# Antibody contacts around a thioredoxin active site

The active site of mitochondrial thioredoxin from Archelosauria is framed by loops and short stretches of helix, where nonpolar side chains lie among polar backbone groups. An antibody must cover this mixed surface while compensating for the hydrogen bonds to water that it displaces.

Target: MAQRLVLRRFLSISPQKLSVPLVSILSKVSAAPCYPRSLVPLTQITVPASIRTFSTTPVCRATFNIQDGSDFQDRVVNSQKPVVVDFHAQWCGPCKILGPRLEKMVAKQQGKVLMAKVDIDDHTDLAIEYEVSAVPTVLAMKNGDVVDKFVGIKDEDQLEAFLKKLIGA

Starting antibody Fv: VH: QVQLVESGPGLVQPSQSLSITCTVSGFSLEIWAVHWVRQSPGKGLEWLGVILYDGKTKYNAAFISRLSITKDNSKSQVFFKMNSLQPNDTAVYYCDRDGYYGTELEYWGQGTLVTVSA VL: DVLMTQSPLSLPVSLGDQASISCRSSQTLNKGIPFGSLEWYLQKPGQSPKLLIYKFSNRAYGVPDRFSGSGSGTDFTLKISRVEAEDLGVYYCFQSTYFPPTFGGGTKLEIK

Predicted structure:
């Protein structure tokens, strides 16, 4: 936390990041672990020679990194499954422990819950929108609504209880 | 139980260097940052610098030319070194662990008084 | 550096009174600034400072509800609804919105 605050002016998103080439966006689409089939109608897709494949198989990883605001809307807000949202930062020591632990506990739920990871330095707007002022912060989201929240490290028993409550067990 | 204990020399001669060891317990230096703060009659409380979980440091610009913070994770120790001490560096020196909920200095050591003789 | 100015420097009270301590920053700590932060600490005689309030208004673990923090922009206030003997000491505000983090000069809460 202290590093984020003392470095905030230097870690703010710079205008130069807004010039990311469209080719990088297309590459991320082909590498994405989970896209709904209805996002792009097959009859409207002209296959560019540079795209290796369209994956029509939903290869859904339980855990994923948020790329931008539309990614969050599609994969978290509009999700058919409950989602835990892990707000973290590279400078956050406790995040190094919580993140892998939460991923492990989410994986044990066999697809009943998803985990979205949001880097607060890359997505300052999401952190502001959801009133996240500390890291790590985990939100439990269902049907686009925040239904539970915690800050800090939790042990495996606490995380299991948190996830079971979210799933409805 | 989280605890920090500073151990320093007490008395330092002018122009000499200061070394303080902060011994921590109840938490891991591989997870938590440790800050250094001093308290003097002339300038009150001053934030000096921080060492992060990964060993990166950040120093107050007023001290950066003479301050070095290092650590040994396996010994649960943080090392504070400041060169070229003068009488106005006389203060109580603290090590602190941060918290989850902001930039709060949640846990403080008892402090160690360092006197620089005139 | 951001200057943190506390007033009053000394605040004499009777036990049971309400107390109000002011902290003013030379720059806004939260208006238009995401993740701004201001803390309050109490240093009792012979002790290290102890966290009371973090992130402007949140009480630290174990801090009684007679303590409250408020304010925005450049003007911040710590209130104690009913002063008890254990509340006596020096109160410091602390900002870490801007590097380097800086402390106020302190306000001594003492018996009339």
């Amino acid at each position: 936390m202290a590093q984020r605050l003392v470095l905030r002016r230097f870690l703010s998103i710079s205008p130069q990041k807004l010039s990311v080439p469209l080719v990088s966006i297309l590459s991320k689409v082909s590498a994405a672990p989970c896209y709904p089939r209805s996002l792009v109608p097959l009859t409207q897709i002209t296959v560019p020679a540079s795209i290796r494949t369209f994956s029509t198989t939903p290869v859904c990883r339980a855990t994923f990194n948020i790329q931008d605001g539309s990614d969050f809307q599609d994969r978290v807000v509009n999700s058919q499954k409950p989602v835990v949202v892990d707000f973290h930062a590279q400078w956050c020591g406790p995040c190094k422990i919580l993140g892998p632990r939460l991923e492990k506990m989410v994986a044990k739920q066999q697809g009943k819950v998803l985990m979205a990871k949001v880097d607060i330095d890359d997505h300052t707007d999401l952190a502001i929108e959801y009133e996240v002022s500390a890291v790590p912060t985990v939100l439990a989201m269902k049907n686009g609504d925040v239904v539970d929240k915690f800050v800090g490290i939790k042990d495996e028993d606490q995380l299991e209880a948190f996830l079971k409550k979210l799933i409805g067990a | 139980q989280v605890q920090l204990v500073e151990s320093g020399p007490g008395l330092v001669q002018p122009s000499q260097s200061l070394s303080i060891t902060c011994t921590v317990s109840g938490f891991s230096l591989e997870i938590w940052a440790v800050h250094w703060v001093r308290q003097s009659p002339g300038k009150g409380l001053e934030w000096l610098g921080v060492i992060l979980y990964d060993g990166k440091t950040k120093y107050n610009a007023a001290f950066i030319s003479r301050l070095s913070i290092t650590k040994d994770n396996s010994k649960s120790q943080v090392f504070f070194k400041m060169n070229s001490l003068q009488p106005n560096d006389t203060a109580v020196y603290y090590c602190d662990r941060d918290g989850y909920y902001g930039t709060e200095l949640e846990y403080w050591g008892q402090g160690t008084l360092v006197t620089v003789s005139a | 550096d951001v200057l943190m100015t506390q007033s009053p420097l000394s605040l004499p009270v009777s036990l049971g009174d309400q107390a109000s301590i002011s902290c003013r920053s030379s720059q806004t700590l939260n208006k238009g600034i995401p993740f701004g932060s201001l803390e309050w600490y109490l240093q009792k005689p012979g002790q290290s400072p102890k966290l009371l309030i973090y992130k402007f208004s949140n009480r630290a673990y174990g801090v009684p509800d007679r303590f409250s923090g408020s304010g925005s922009g450049t003007d911040f206030t710590l209130k104690i609804s009913r002063v008890e003997a254990e509340d006596l000491g020096v109160y410091y505000c602390f900002q870490s919105t801007y590097f380097p983090p800086t402390f106020g000069g302190g306000t001594k809460l003492e018996i009339k």

Binding was never measured; all structures and outcomes here were predicted computationally. Residues are numbered sequentially along each chain. Each design was made from the baseline, the best design up to that point.

## The light-chain CDR1 loop

Light-chain Gly32Leu replaced a residue with no steady target contact. Predicted binding was improved, and the change entered the baseline. The pose shifted, but the leucine only grazed target Ile128, too little to explain the gain.

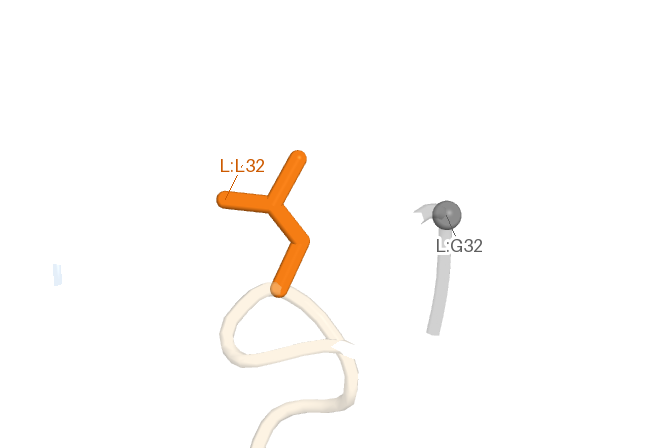
Light-chain Gly32Leu is shown with the old residue gray and the new one orange; target residues, blue in close-ups, are too distant to appear. These views use one predicted model apiece and draw its polar contacts as dashes; the text counts only contacts that most of the models share.

Light-chain Phe35Leu + Thr97Leu changed a ring lying against target Arg8, Ile120, Ser133, Ala134 and Val135, and a threonine brushing target Gln3 and Arg4. The pair was predicted to improve binding and was kept. In a shifted pose, light-chain Leu35 met target Leu5, Trp91, Ile120, Ser133 and Ala134, while light-chain Leu97 made no lasting contact. Leucine may have fitted this nonpolar patch better than a flat ring, although neither change was tested alone.

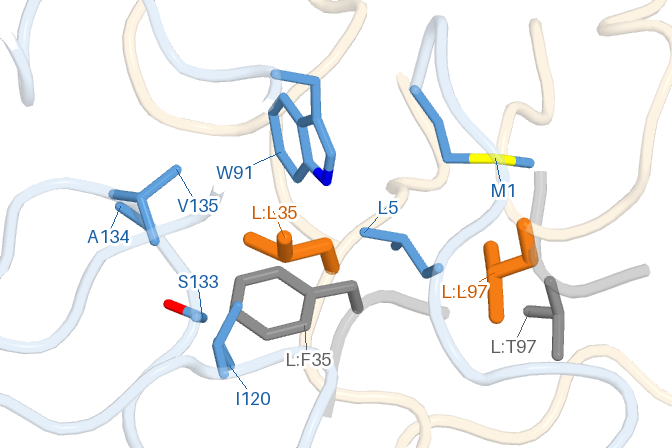
Light-chain Phe35Leu + Thr97Leu are shown with target Leu5, Trp91, Ile120 and Ser133 to Val135.

## The heavy-chain CDR3 and CDR2 loops

Heavy-chain Tyr100Ser + Tyr101Gly + Gly102Gln rewrote part of CDR3. Heavy-chain Tyr100 had rested on target Pro94, Val135, Pro136, Val151 and Gly152, hydrogen bonding to the backbone of target Val135 and Ile153. The second tyrosine had touched target Ala134 and Val151, and the glycine had grazed target Met1. Predicted binding was greatly reduced. No reliable pose emerged, plausibly because serine could not cover the surface that heavy-chain Tyr100 had buried, though the other changes may have contributed.

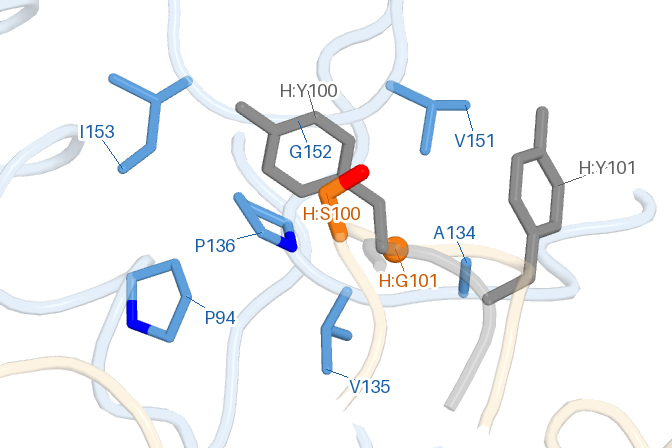
Heavy-chain Tyr100Ser + Tyr101Gly are shown with target Pro94, Ala134 to Pro136 and Val151 to Ile153.

Heavy-chain Tyr53Gly changed a residue that lay across target Trp91, Cys92, Gly93 and Lys96 and hydrogen bonded to the backbone of target Gln90. This change alone was predicted to impair binding severely. The antibody could not be placed with confidence, probably because glycine supplied neither the ring nor its hydroxyl.

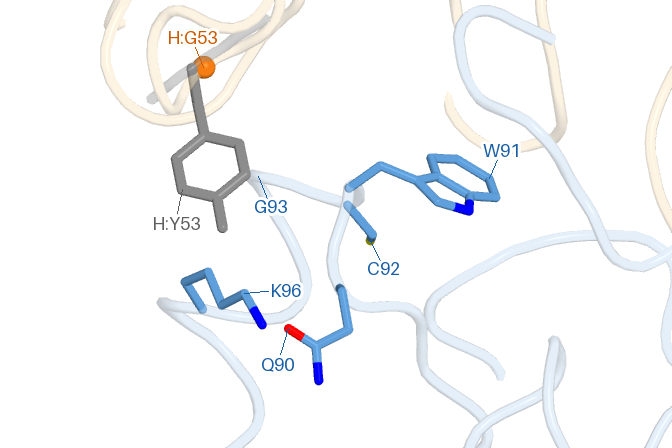
Heavy-chain Tyr53Gly is laid onto the earlier pose beside target Gln90 to Gly93 and Lys96.

## Light-chain CDR1 and both CDR3 loops

Light-chain Ile33Lys + Leu97Thr altered two residues without consistent target contacts. Predicted binding was sharply reduced. Neither replacement found a partner, the pose moved, and light-chain Leu35 lost target Ala134. The cause was unclear and may have been indirect.

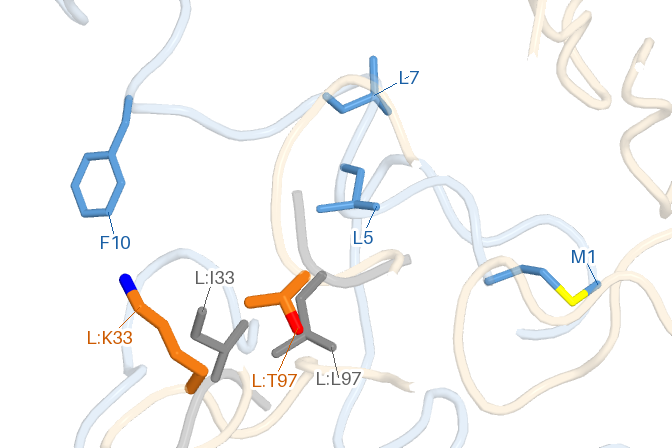
Light-chain Ile33Lys + Leu97Thr are shown with target Met1, Leu5, Leu7 and Phe10.

Light-chain Pro34Trp replaced a proline nestled against target Ile120, Thr124, Ala127 and Ile128. It was predicted to impair binding greatly, and no dependable pose remained. The indole may have been too large for this spot, or the loop may have needed proline's rigidity.

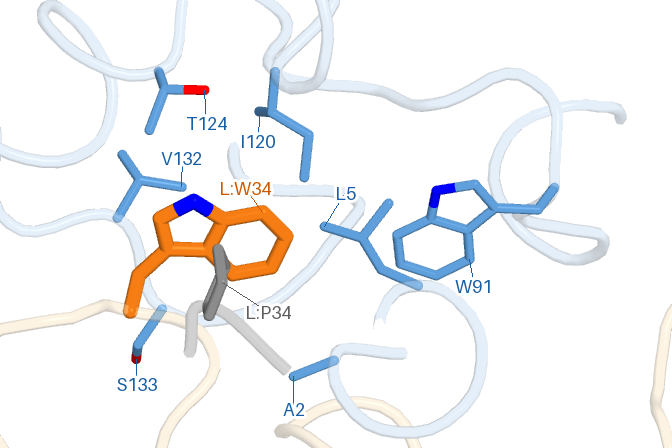
Light-chain Pro34Trp is shown with target Trp91, Ile120, Thr124, Val132 and Ser133.

In light-chain Leu35Gly + Ser96Asn, the leucine had touched target Leu5, Trp91, Ile120, Ser133 and Ala134, while the serine had no regular partner. Predicted binding was much reduced. In the shifted pose, the glycine just reached target Leu5 and the asparagine held no contact. Lost nonpolar packing was the likelier cause.

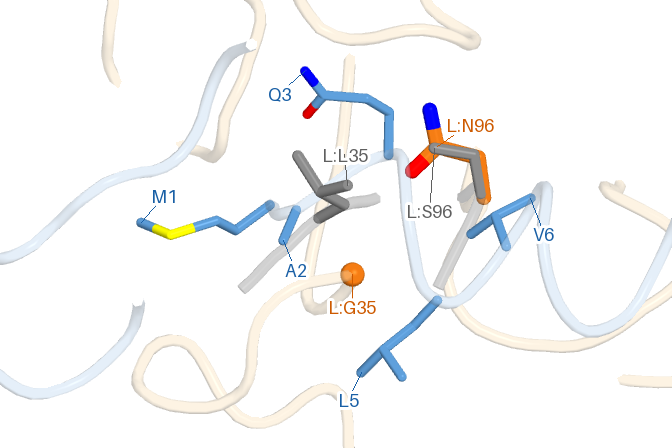
Light-chain Leu35Gly + Ser96Asn are shown in the new pose, old binder overlaid, near target Met1 to Gln3, Leu5 and Val6.

Heavy-chain Tyr100Asp + light-chain Asn30Asp + light-chain Leu32Ile changed the tyrosine lying on target Pro94 and Pro136, an asparagine without steady contacts, and the leucine grazing target Ile128. The design was predicted to impair binding strongly and gave no trustworthy pose. A carboxylate would be costly to bury where the ring had been, although its effect was not isolated.

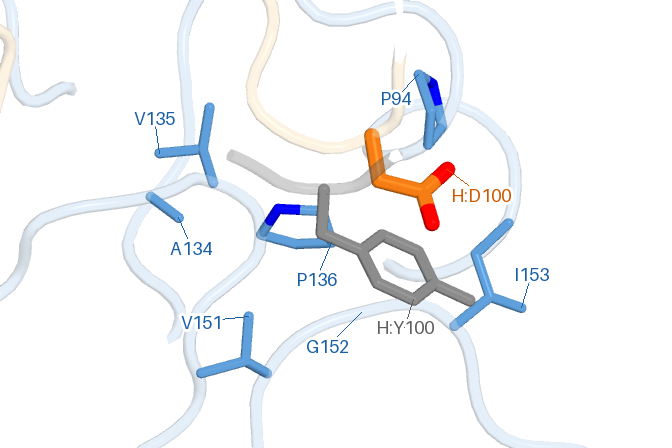
Heavy-chain Tyr100Asp is shown with target Pro94, Ala134 to Pro136 and Val151 to Ile153.

## Around target Trp91

Heavy-chain Gly102Phe + light-chain Tyr98His replaced a glycine that scarcely reached target Met1 and a tyrosine with no persistent contact. Predicted binding was improved, and both joined the baseline. The pose adjusted, the phenylalanine settled against target Trp91, and light-chain Leu35 gained a backbone hydrogen bond to target Ser133. The histidine had no steady partner, so aromatic packing was the more plausible, though unproven, explanation.

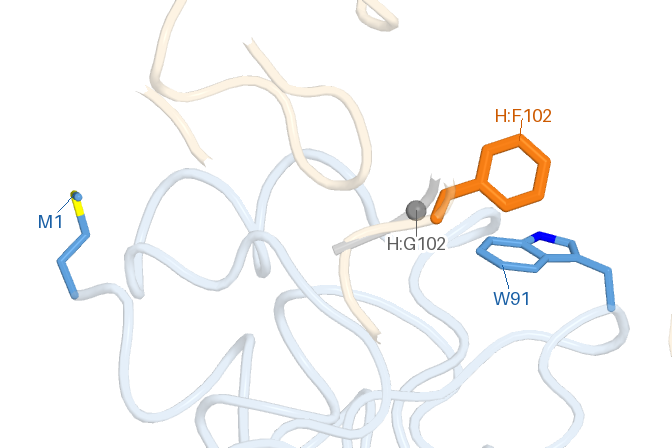
Heavy-chain Gly102Phe is shown with target Met1 and Trp91.

Heavy-chain Ile31Arg + light-chain Leu35Gly changed an isoleucine on target Pro94 and Ile97, and the leucine now on target Trp91, Ile120, Ala134 and Val135. Predicted binding was severely reduced, leaving the pose uncertain. Two nonpolar contacts had probably been spoiled at once, one by charge and one by truncation.

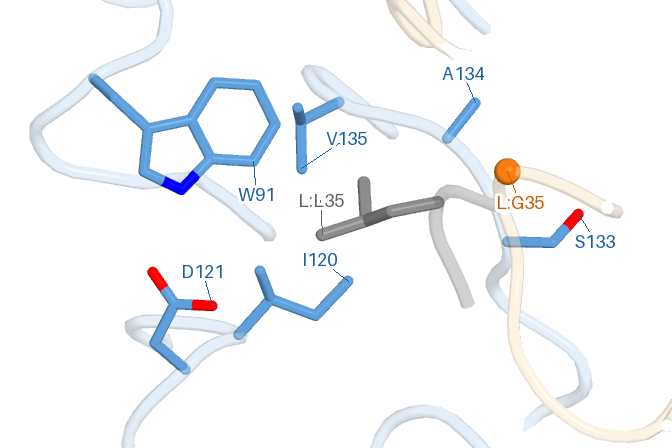
Light-chain Leu35Gly is laid onto the earlier pose beside target Trp91, Ile120 and Ser133 to Val135.

## Along target Ser133 to Val135

Heavy-chain Tyr100His + heavy-chain Tyr101Ile + light-chain Leu35Asn replaced three residues that together covered target Ser133 to Pro136. The combination was predicted to impair binding greatly. In a different pose, the histidine hydrogen bonded to the backbone of target Met1 and Val135, the isoleucine lay along target Ile120 and Val132 to Ala134, and the asparagine touched target Arg4. These contacts apparently could not replace the earlier packing.

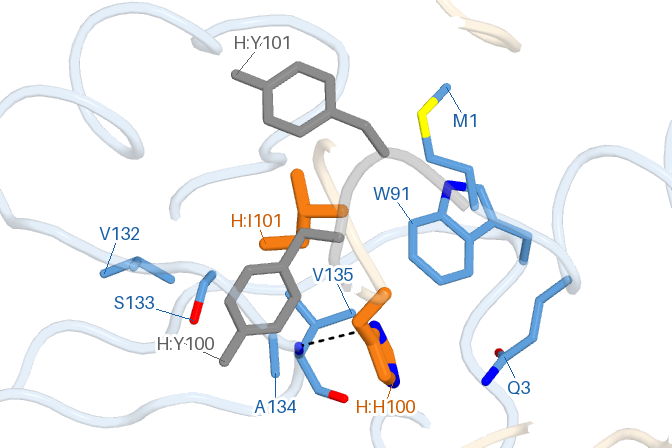
Heavy-chain Tyr100His + Tyr101Ile are shown in the new pose, old binder overlaid, with target Trp91 and Val132 to Val135.

Heavy-chain Tyr101Gly + light-chain Leu32Asn + light-chain Leu97Tyr changed a tyrosine on target Ser133 and Ala134, a leucine on target Ile128, and a leucine without a regular partner. Predicted binding was improved, and all three were carried forward. The glycine and asparagine only brushed the same residues, the new tyrosine made no steady contact, and light-chain Leu35 lost its hydrogen bond to target Ser133. The contacts did not explain the gain.

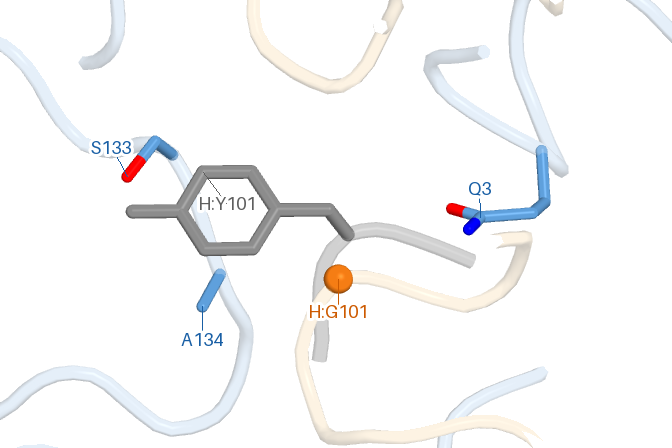
Heavy-chain Tyr101Gly is shown in the new pose, old binder overlaid, with target Gln3, Ser133 and Ala134.

Heavy-chain Gly101His + light-chain Pro34Thr replaced that glycine and the proline resting on target Ala127 and Ile128. Predicted binding was far lower than the baseline's. The histidine met target Ala134, while the threonine touched target Ile128 and hydrogen bonded to the backbone of target Val132. However, the pose shifted and light-chain Leu35 lost target Trp91 and Val135, which may have outweighed those additions.

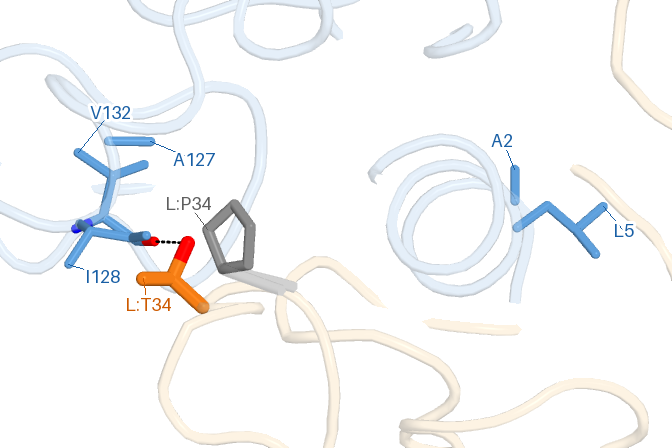
Light-chain Pro34Thr is shown with target Ala127, Ile128 and Val132.

Heavy-chain Gly101Glu changed only the glycine skimming target Ser133 and Ala134. It was predicted to impair binding sharply. The glutamate pressed against target Ala134, and in the shifted pose light-chain Leu35 lost target Ala134 and Val135. Since tyrosine had been accommodated here earlier, charge or shape may have mattered more than size.

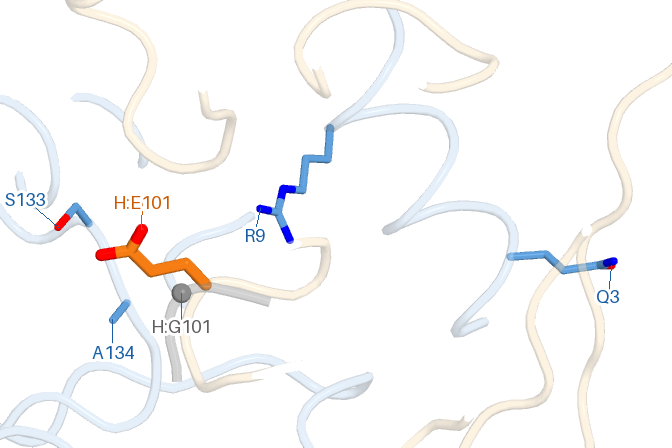
Heavy-chain Gly101Glu is shown with target Gln3, Arg9, Ser133 and Ala134.

Light-chain Leu35Glu + Ser96Thr replaced the leucine on target Trp91, Ile120 and Ser133 to Val135, along with a serine lacking stable contacts. Predicted binding was greatly reduced. As the pose moved, the glutamate touched target Arg4 and formed a salt bridge with target Arg9, but also approached target Asp121. The ion pair probably could not offset that repulsion and the lost nonpolar packing.

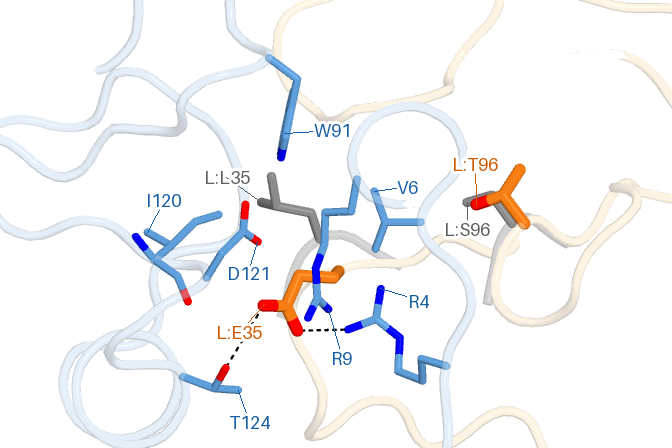
Light-chain Leu35Glu + Ser96Thr are shown with target Arg4, Arg9, Trp91, Ile120 and Asp121.

## The whole interface

The best design carried heavy-chain Tyr101Gly + Gly102Phe and light-chain Gly32Asn + Phe35Leu + Thr97Tyr + Tyr98His. Its predicted binding was greatly improved over the start, and its interface was modelled with confidence.

Final antibody Fv: VH: QVQLVESGPGLVQPSQSLSITCTVSGFSLEIWAVHWVRQSPGKGLEWLGVILYDGKTKYNAAFISRLSITKDNSKSQVFFKMNSLQPNDTAVYYCDRDGYGFTELEYWGQGTLVTVSA VL: DVLMTQSPLSLPVSLGDQASISCRSSQTLNKNIPLGSLEWYLQKPGQSPKLLIYKFSNRAYGVPDRFSGSGSGTDFTLKISRVEAEDLGVYYCFQSYHFPPTFGGGTKLEIK

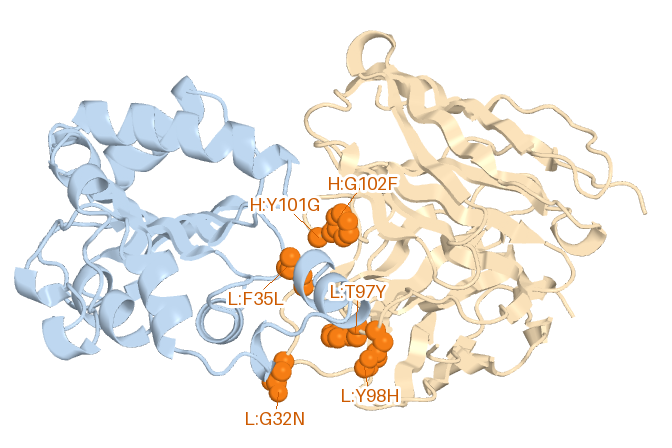
The final complex is shown with the target pale blue, the antibody pale orange and the changed side chains as orange spheres.

The predictions favored two tyrosines that combined ring packing with hydrogen bonds to the target backbone: heavy-chain Tyr53 on target Gln90 to Gly93, and heavy-chain Tyr100 among target Pro94, Val135 and Ile153. They also favored compact nonpolar residues, with light-chain Pro34 against target Ala127 and Ile128, and light-chain Leu35 among target Trp91, Ile120 and Ala134. Single changes supported heavy-chain Tyr53 and light-chain Pro34; the other two were only replaced in combinations.

More tentatively, the predictions favored an aromatic ring at heavy-chain 102 facing target Trp91, a nonpolar side chain at heavy-chain 31, and glycine at heavy-chain 101. They disfavored glutamate at heavy-chain 101, tryptophan at light-chain 34, and exchanging the main packing residues for glycine or polar side chains, even when that produced a new hydrogen bond or salt bridge.